Engineer: The target is a nuclear transport factor 2 family protein from Actinomycetota, possibly just one domain of it, and the binder is a nanobody.

Target sequence: MSTRETVDRFLDALGRLEEHEEVDPLVELFADDVRVDTATATDALRGSDGARKLWQEDRELFRSVSSEFRNQVVEGDVAILEWQRTAEGQDGGDLSHPGVTVLEVDGDRIARFAVYFDAARLHVRKPG

Starting nanobody: EVQLVESGGGLVQAGGSLRLSCVASGITDGGNIMAWYRQPPGNERDWVATISLLGGISADSVKGRFTVSRDNAKNTLYLQMNSLEPEDTATYYCWDKEEDIWGQGTLVTVSS

A model of the two together, with the target as the first chain:
């Protein structure tokens, strides 16, 4: 399985998580010892069990969420995915913010997942 | 046993800034969803912000003035509060979703 094919499966699985709250297809793409880096923490999370909890609990924050991907670049075993995420919180609040995801692929599994965004932009703003 | 201890509250003038800390003991692997709530004097506890490792969300009332972050190596959740207003006066609490526990709170008083 090529890195591009793994990326395409990741995008499909993410869509299923967002639209249908199905976490398993996404987690199955991660290596058992996956490294997860986020803009909101200084240290990485490790392991697919932790990743499952993280993805499932993050989805539960939102009544609705949708990611739209703009640029996607795949070179060797690395993918860079630029996106815009829009969401409505369960308890109020809306957000719309850009970000970048880095995937490092080993074989047909994601060995590293990193997400970067400006944490100060996580608040809902009215248009204009 | 997991415990949460908030600190960093105090008296500050309107327009000022404070950084709150919430130190968690007994949490072993990070990734827990954590949140800040606040209780204004004489009122119910209100949600302020929630953080996960993939992102977070804040209440409209804090409109980009507050930033939540986490240092997993120190088991510490932060709330950076800028452009403080008298309406931000409250006791601020951190909350861990998995353990369903609260800290004892830290008082923030914003004078006009």
């Amino acid at each position: 399985m090529s890195t591009r094919e793994t990326v395409d499966r990741f995008l499909d699985a993410l869509g299923r998580l967002e639209e249908h709250e199905e976490v398993d297809p996404l987690v199955e793409l991660f290596a058992d010892d996956v490294r997860v880096d986020t803009a909101t923490a200084t240290d990485a999370l490790r392991g697919s069990d932790g990743a499952r909890k993280l993805w499932q609990e993050d989805r539960e924050l939102f009544r609705s969420v949708s990611s739209e991907f703009r640029n996607q670049v795949v070179e060797g075993d690395v993918a860079i995915l630029e996106w815009q995420r829009t969401a409505e919180g369960q308890d109020g609040g809306d957000l719309s913010h850009p970000g970048v995801t880095v995937l490092e692929v080993d074989g047909d599994r994601i060995a590293r997942f990193a997400v970067y965004f400006d944490a100060a932009r996580l608040h809902v703003r009215k248009p204009g | 046993e997991v415990q949460l201890v908030e600190s960093g509250g105090g008296l500050v003038q309107a327009g000022g800034s404070l950084r709150l800390s919430c130190v968690a003991s007994g949490i072993t692997d990070g990734g827990n969803i954590m949140a800040w709530y606040r209780q204004p004097p004489g009122n119910e506890r209100d949600w302020v912000a929630t953080i996960s490792l993939l992102g977070g969300i804040s209440a409209d009332s804090v409109k980009g003035r507050f930033t939540v972050s986490r240092d997993n190596a120190k088991n510490t959740l932060y709330l950076q509060m800028n452009s403080l207003e008298p309406e931000d006066t409250a006791t601020y609490y951190c909350w861990d979703k998995e353990e369903d526990i609260w800290g004892q709170g830290t008082l923030v008083t914003v004078s006009s």

What is the site like?

Analyst: It spans helices, strands and loops, mixing hydrophobic and charged side chains. All structures here are modeled, so every effect on binding is a prediction. Numbering is sequential along each chain, without an antibody scheme.

Engineer: Round one pairs L54K and S58T in CDR2. What happens?

Analyst: The pair is predicted to bind worse. Binder Leu54 originally nestles against target Leu54, Trp55, Asp58 and Phe113, while binder Ser58 hydrogen-bonds to target His123. The variant has no reliable placement. A charge may suit that largely hydrophobic pocket poorly, but the edits are not separated.

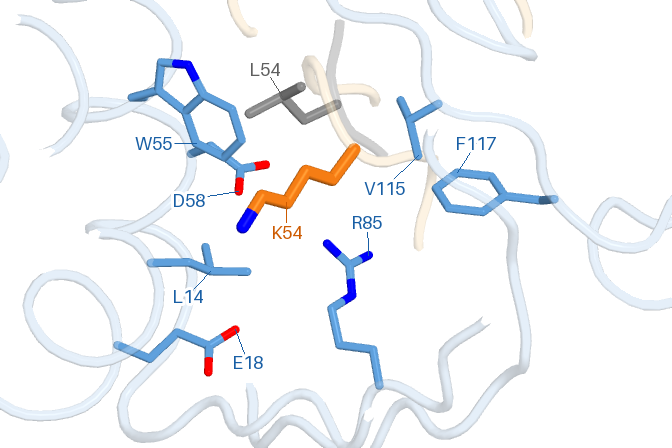
L54K near target Trp55, Asp58 and Arg85, with the old side chain gray, the new one orange and target residues blue. In every panel, a dashed line is a polar contact in that particular model; the discussion ignores those that don't recur across predictions.

Engineer: What about G56K, also in CDR2?

Analyst: It is predicted to be harmless, though no improvement. Glycine grazes target Leu122, whereas lysine rests on target Phe117. The binder shifts, gaining a salt bridge to target Asp94 but losing contacts with target Thr40. The starting design remains the template.

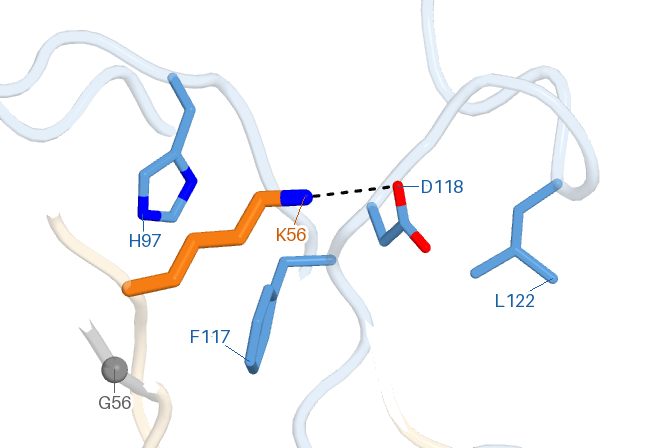
G56K with target His97, Phe117 and Leu122.

Engineer: And G56I?

Analyst: The calculation strongly favors it, making it the template. Isoleucine packs against target Thr40, Ala119 and Leu122, probably filling hydrophobic space that glycine leaves empty. Binder framework residue Trp47 also settles on target Asp91 and Gly92.

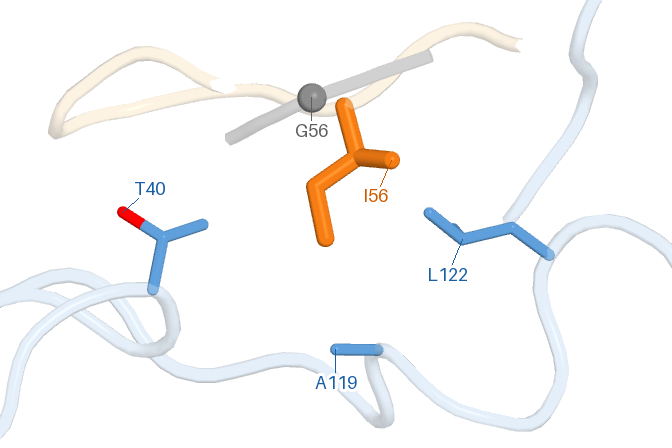
G56I with target Thr40, Ala119 and Leu122.

Engineer: How do S52H and A59Q fare together in CDR2?

Analyst: They are predicted to be very harmful. In the template, binder Ser52 touches target Leu61 and hydrogen-bonds through its backbone to target Thr40, while binder Ala59 skims target Gly93. The variant's position is uncertain, and either larger side chain could cause crowding.

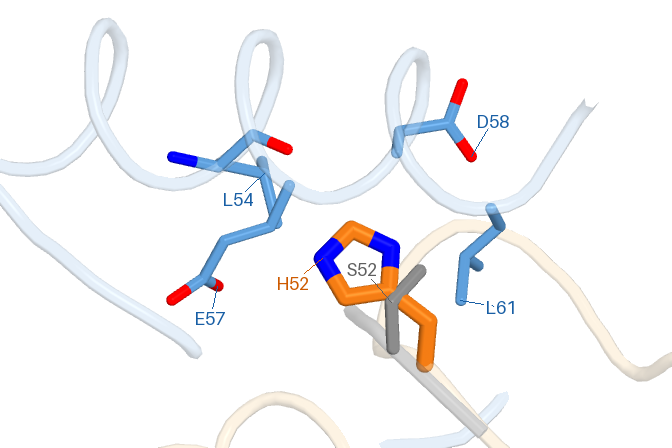
S52H with target Glu57, Asp58 and Leu61.

Engineer: What does S52A do?

Analyst: It is predicted to bind worse. Alanine only brushes target Asp58, Leu61 and Phe117, and the binder moves, breaking the backbone bonds from its Leu53 to target Thr38 and Thr40. Serine may help seat this template's loop.

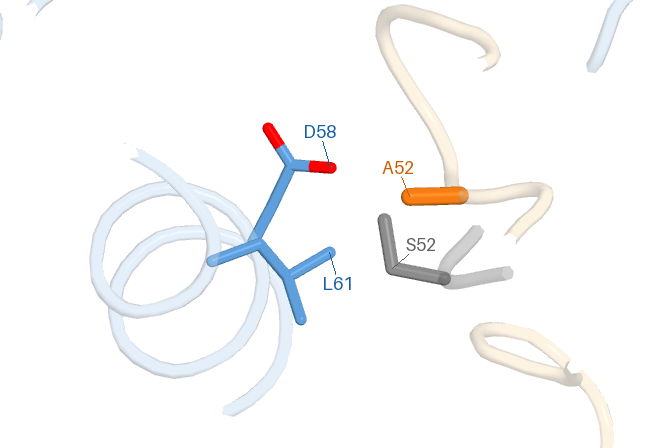
S52A with target Asp58 and Leu61.

Engineer: And L53I, next door?

Analyst: That edit is heavily disfavored by the calculation. Besides making those backbone bonds, binder Leu53 lies against target Leu45 and Leu54. Isoleucine yields no dependable arrangement, perhaps because branching close to the backbone disturbs the loop.

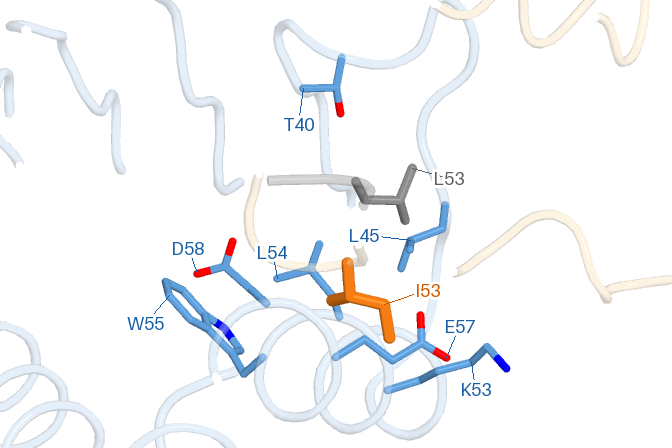
L53I laid onto the template's pose, with target Thr40, Leu45 and Leu54.

Engineer: What about G31I in CDR1?

Analyst: Binding is predicted to be much worse. Binder Gly31 has only a glancing contact with target Glu57, and the variant cannot be placed confidently, so the contacts offer no explanation.

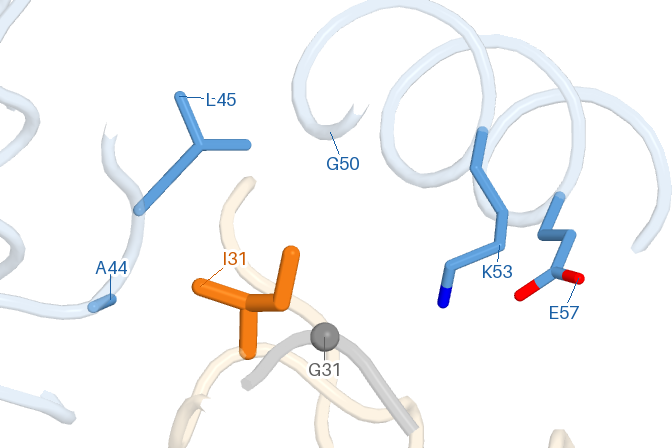
G31I with target Leu45, Lys53 and Glu57.

Engineer: How does S52L compare with the template?

Analyst: It is predicted to be very harmful, with no trustworthy pose to replace serine's contacts with target Thr40 and Leu61. Alongside the histidine variant, this suggests little room at binder position 52.

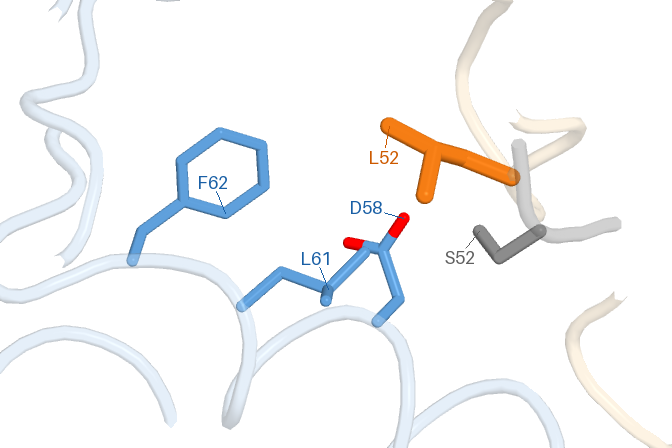
S52L with target Asp58, Leu61 and Phe62.

Engineer: Suppose G31I comes with L53P?

Analyst: The calculation disfavors the pair. Binder Ile31 reaches target Leu45, Lys53 and Leu54. Binder Pro53 meets target Thr38 and Leu54, but in this shifted pose it lacks leucine's backbone bonds, which may outweigh the added packing.

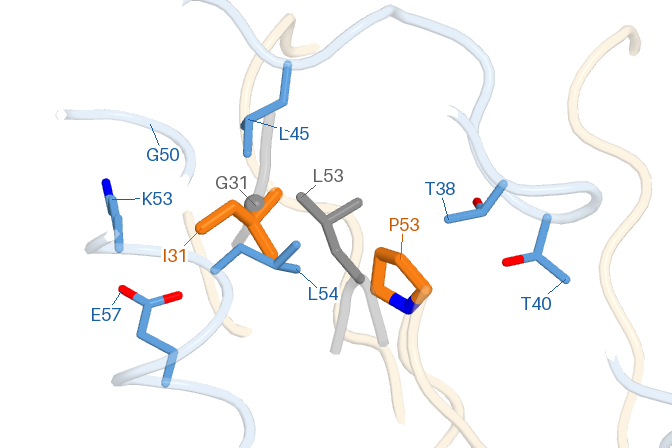
L53P and G31I with target Thr38, Leu45, Lys53 and Leu54.

Engineer: What about I33P in CDR1 with E98D in CDR3?

Analyst: Together they are predicted to be helpful, and both enter the template. Proline keeps isoleucine's contact with target Glu57 but drops target Leu61. Aspartate preserves the salt bridge to target Lys53, though it sits near the like-charged Glu57. Binder Asn32 regains a hydrogen bond to that lysine. Proline may stiffen CDR1, but neither edit can be credited alone.

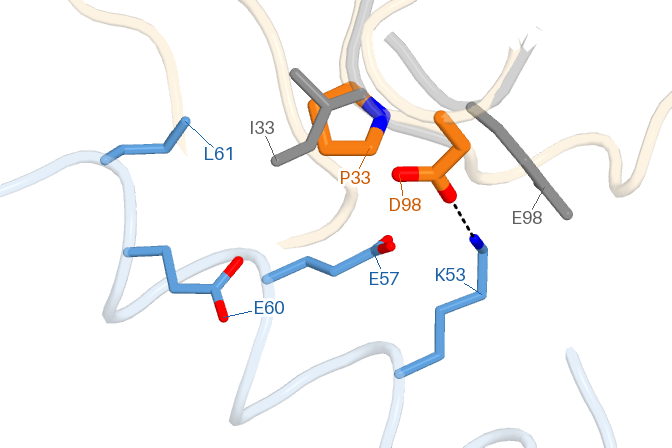
I33P and E98D with target Lys53, Glu57 and Leu61.

Engineer: And G55A in CDR2?

Analyst: This is predicted to bind better and is carried forward. Glycine's backbone bond to target Asp58 gives way to light contacts with target Asp58, Leu61, Phe62, Arg85 and Phe117. Binder Ser52 loses contacts, while binder Lys63 gains a hydrogen bond to the backbone of target Asp94. The methyl group may fill a small gap or steady the loop.

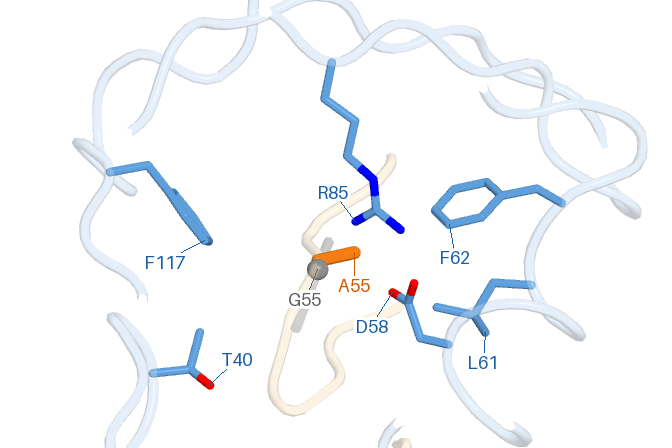
G55A with target Asp58, Leu61, Phe62, Arg85 and Phe117.

Engineer: Does I57L in CDR2 change anything?

Analyst: It is predicted to be harmless but brings no gain, so isoleucine stays. Both side chains touch target Phe62, and leucine trades target Gly93 and Asp94 for Leu95, apparently an even exchange.

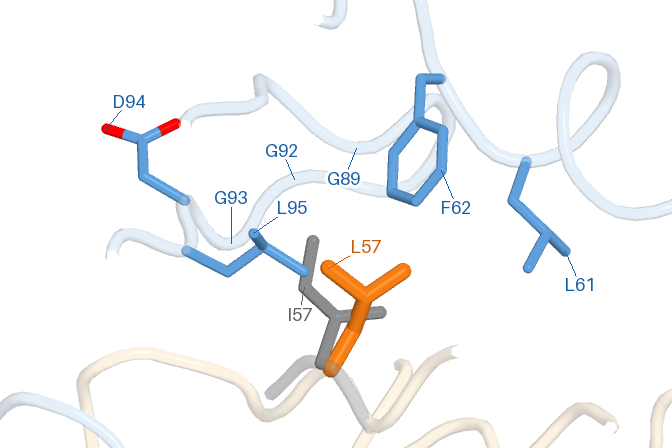
I57L with target Phe62, Gly93, Asp94 and Leu95.

Engineer: How about L54F with I56L?

Analyst: The calculation strongly disfavors them. Binder Phe54 adds target Val36, Thr38 and Phe113, but loses target Leu54, and its backbone bond switches from target Arg85 to Asp58. Binder Leu56 keeps target Leu122 while trading Thr40 for Ala119. A rigid ring may fit poorly, or the lost threonine contact may matter.

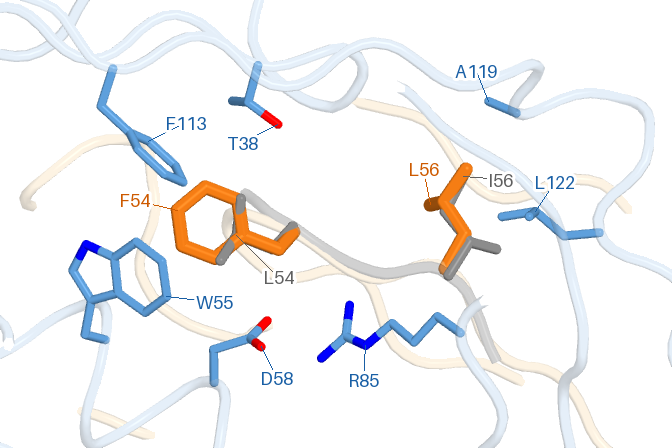
L54F and I56L with target Thr38, Trp55, Phe113 and Leu122.

Engineer: And L53P with L54M?

Analyst: This pair is favored by the calculation and joins the template. Binder Pro53 gives up target Ala44 and Leu45 for packing on Thr38, and this time the backbone bonds to target Thr38 and Thr40 survive. Binder Met54 keeps the bond to target Arg85 and exchanges target Val115 for Thr38 and Phe113. Binder Gly31 gains a backbone bond to target Lys53. A flexible methionine beside a rigid proline may fit well, though their contributions are inseparable.

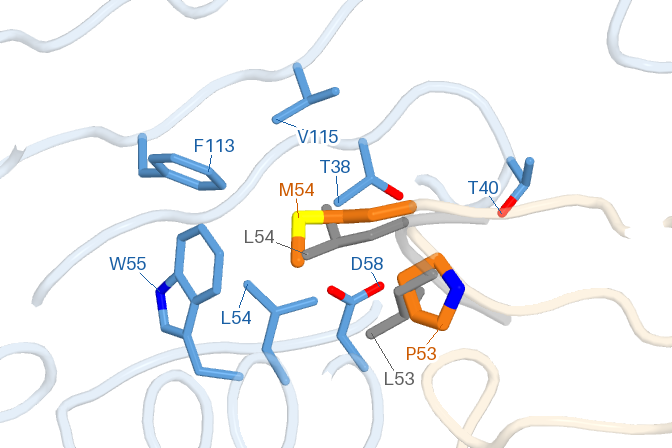
L54M and L53P with target Thr38, Thr40, Trp55 and Phe113.

Engineer: What do G31I and S52A do on this template?

Analyst: They are predicted to be harmless, with no advantage, and are not kept. Binder Ile31 replaces glycine's backbone bond to target Lys53 with packing on target Ala44, Leu45 and Lys53. Binder Ala52 retains the bond to target Thr40. Each edit alone is disfavored on an earlier template, so their cost seems to depend on the surrounding residues.

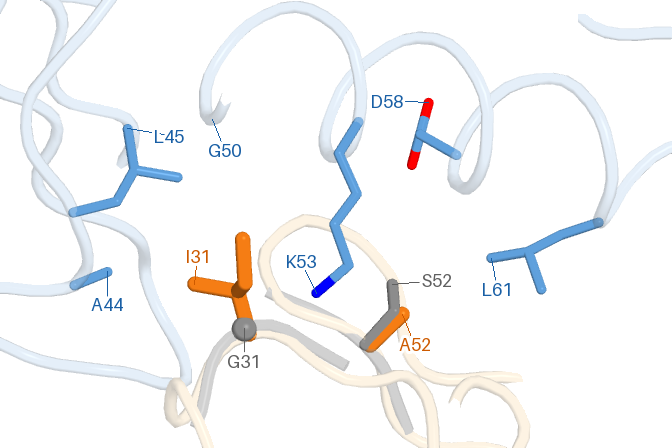
G31I and S52A with target Ala44, Leu45, Lys53 and Asp58.

Engineer: And I57L in this setting?

Analyst: Predicted binding is again about the same, so the template stands. Leucine leaves target Gly93 and Asp94 for Phe62 and Leu95, suggesting that either hydrophobic shape serves.

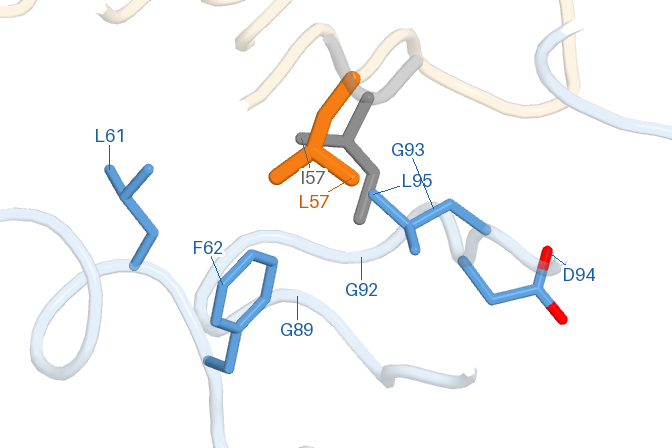
I57L with target Phe62, Gly93, Asp94 and Leu95.

Engineer: Which design comes out best overall?

Analyst: The one carrying I33P, L53P, L54M, G55A, G56I and E98D. It is predicted to bind far better than the start, with a confidently modeled interface.

Final nanobody: EVQLVESGGGLVQAGGSLRLSCVASGITDGGNPMAWYRQPPGNERDWVATISPMAIISADSVKGRFTVSRDNAKNTLYLQMNSLEPEDTATYYCWDKDEDIWGQGTLVTVSS

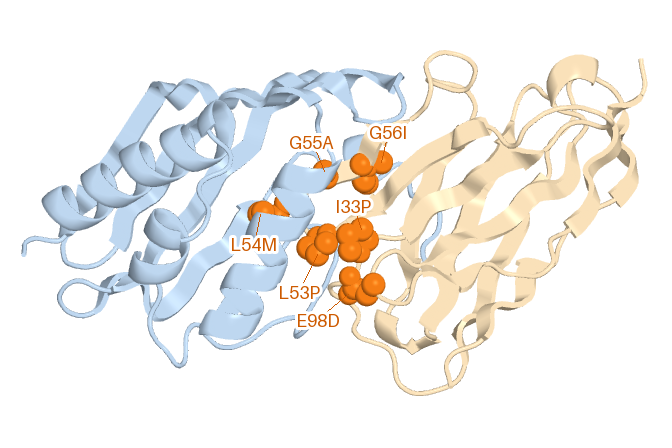
The whole final complex, with the target pale blue, the binder pale orange and side chains that differ from the start as orange spheres.

Engineer: So what does this target want from a binder?

Analyst: The predictions favor an interface centered on CDR2. They favor a small residue at binder position 52, and Pro53 paired with Met54, so that the backbone bonds to target Thr38 and Thr40 while methionine packs against target Leu54, Trp55 and Phe113. Alanine suits binder position 55, isoleucine at 56 covers target Thr40 and Leu122, and 57 accepts isoleucine or leucine.

Around that core, binder Pro33 rests on target Glu57, binder Trp47 lies on the loop near target Gly92, and binder Lys97 and Asp98 form salt bridges with target Glu60 and Lys53, respectively.

The predictions argue against bulk at binder position 52, isoleucine at 53, and isoleucine at 31 as a lone edit. Lysine and phenylalanine at 54 are also suspect, though each appears only alongside another edit.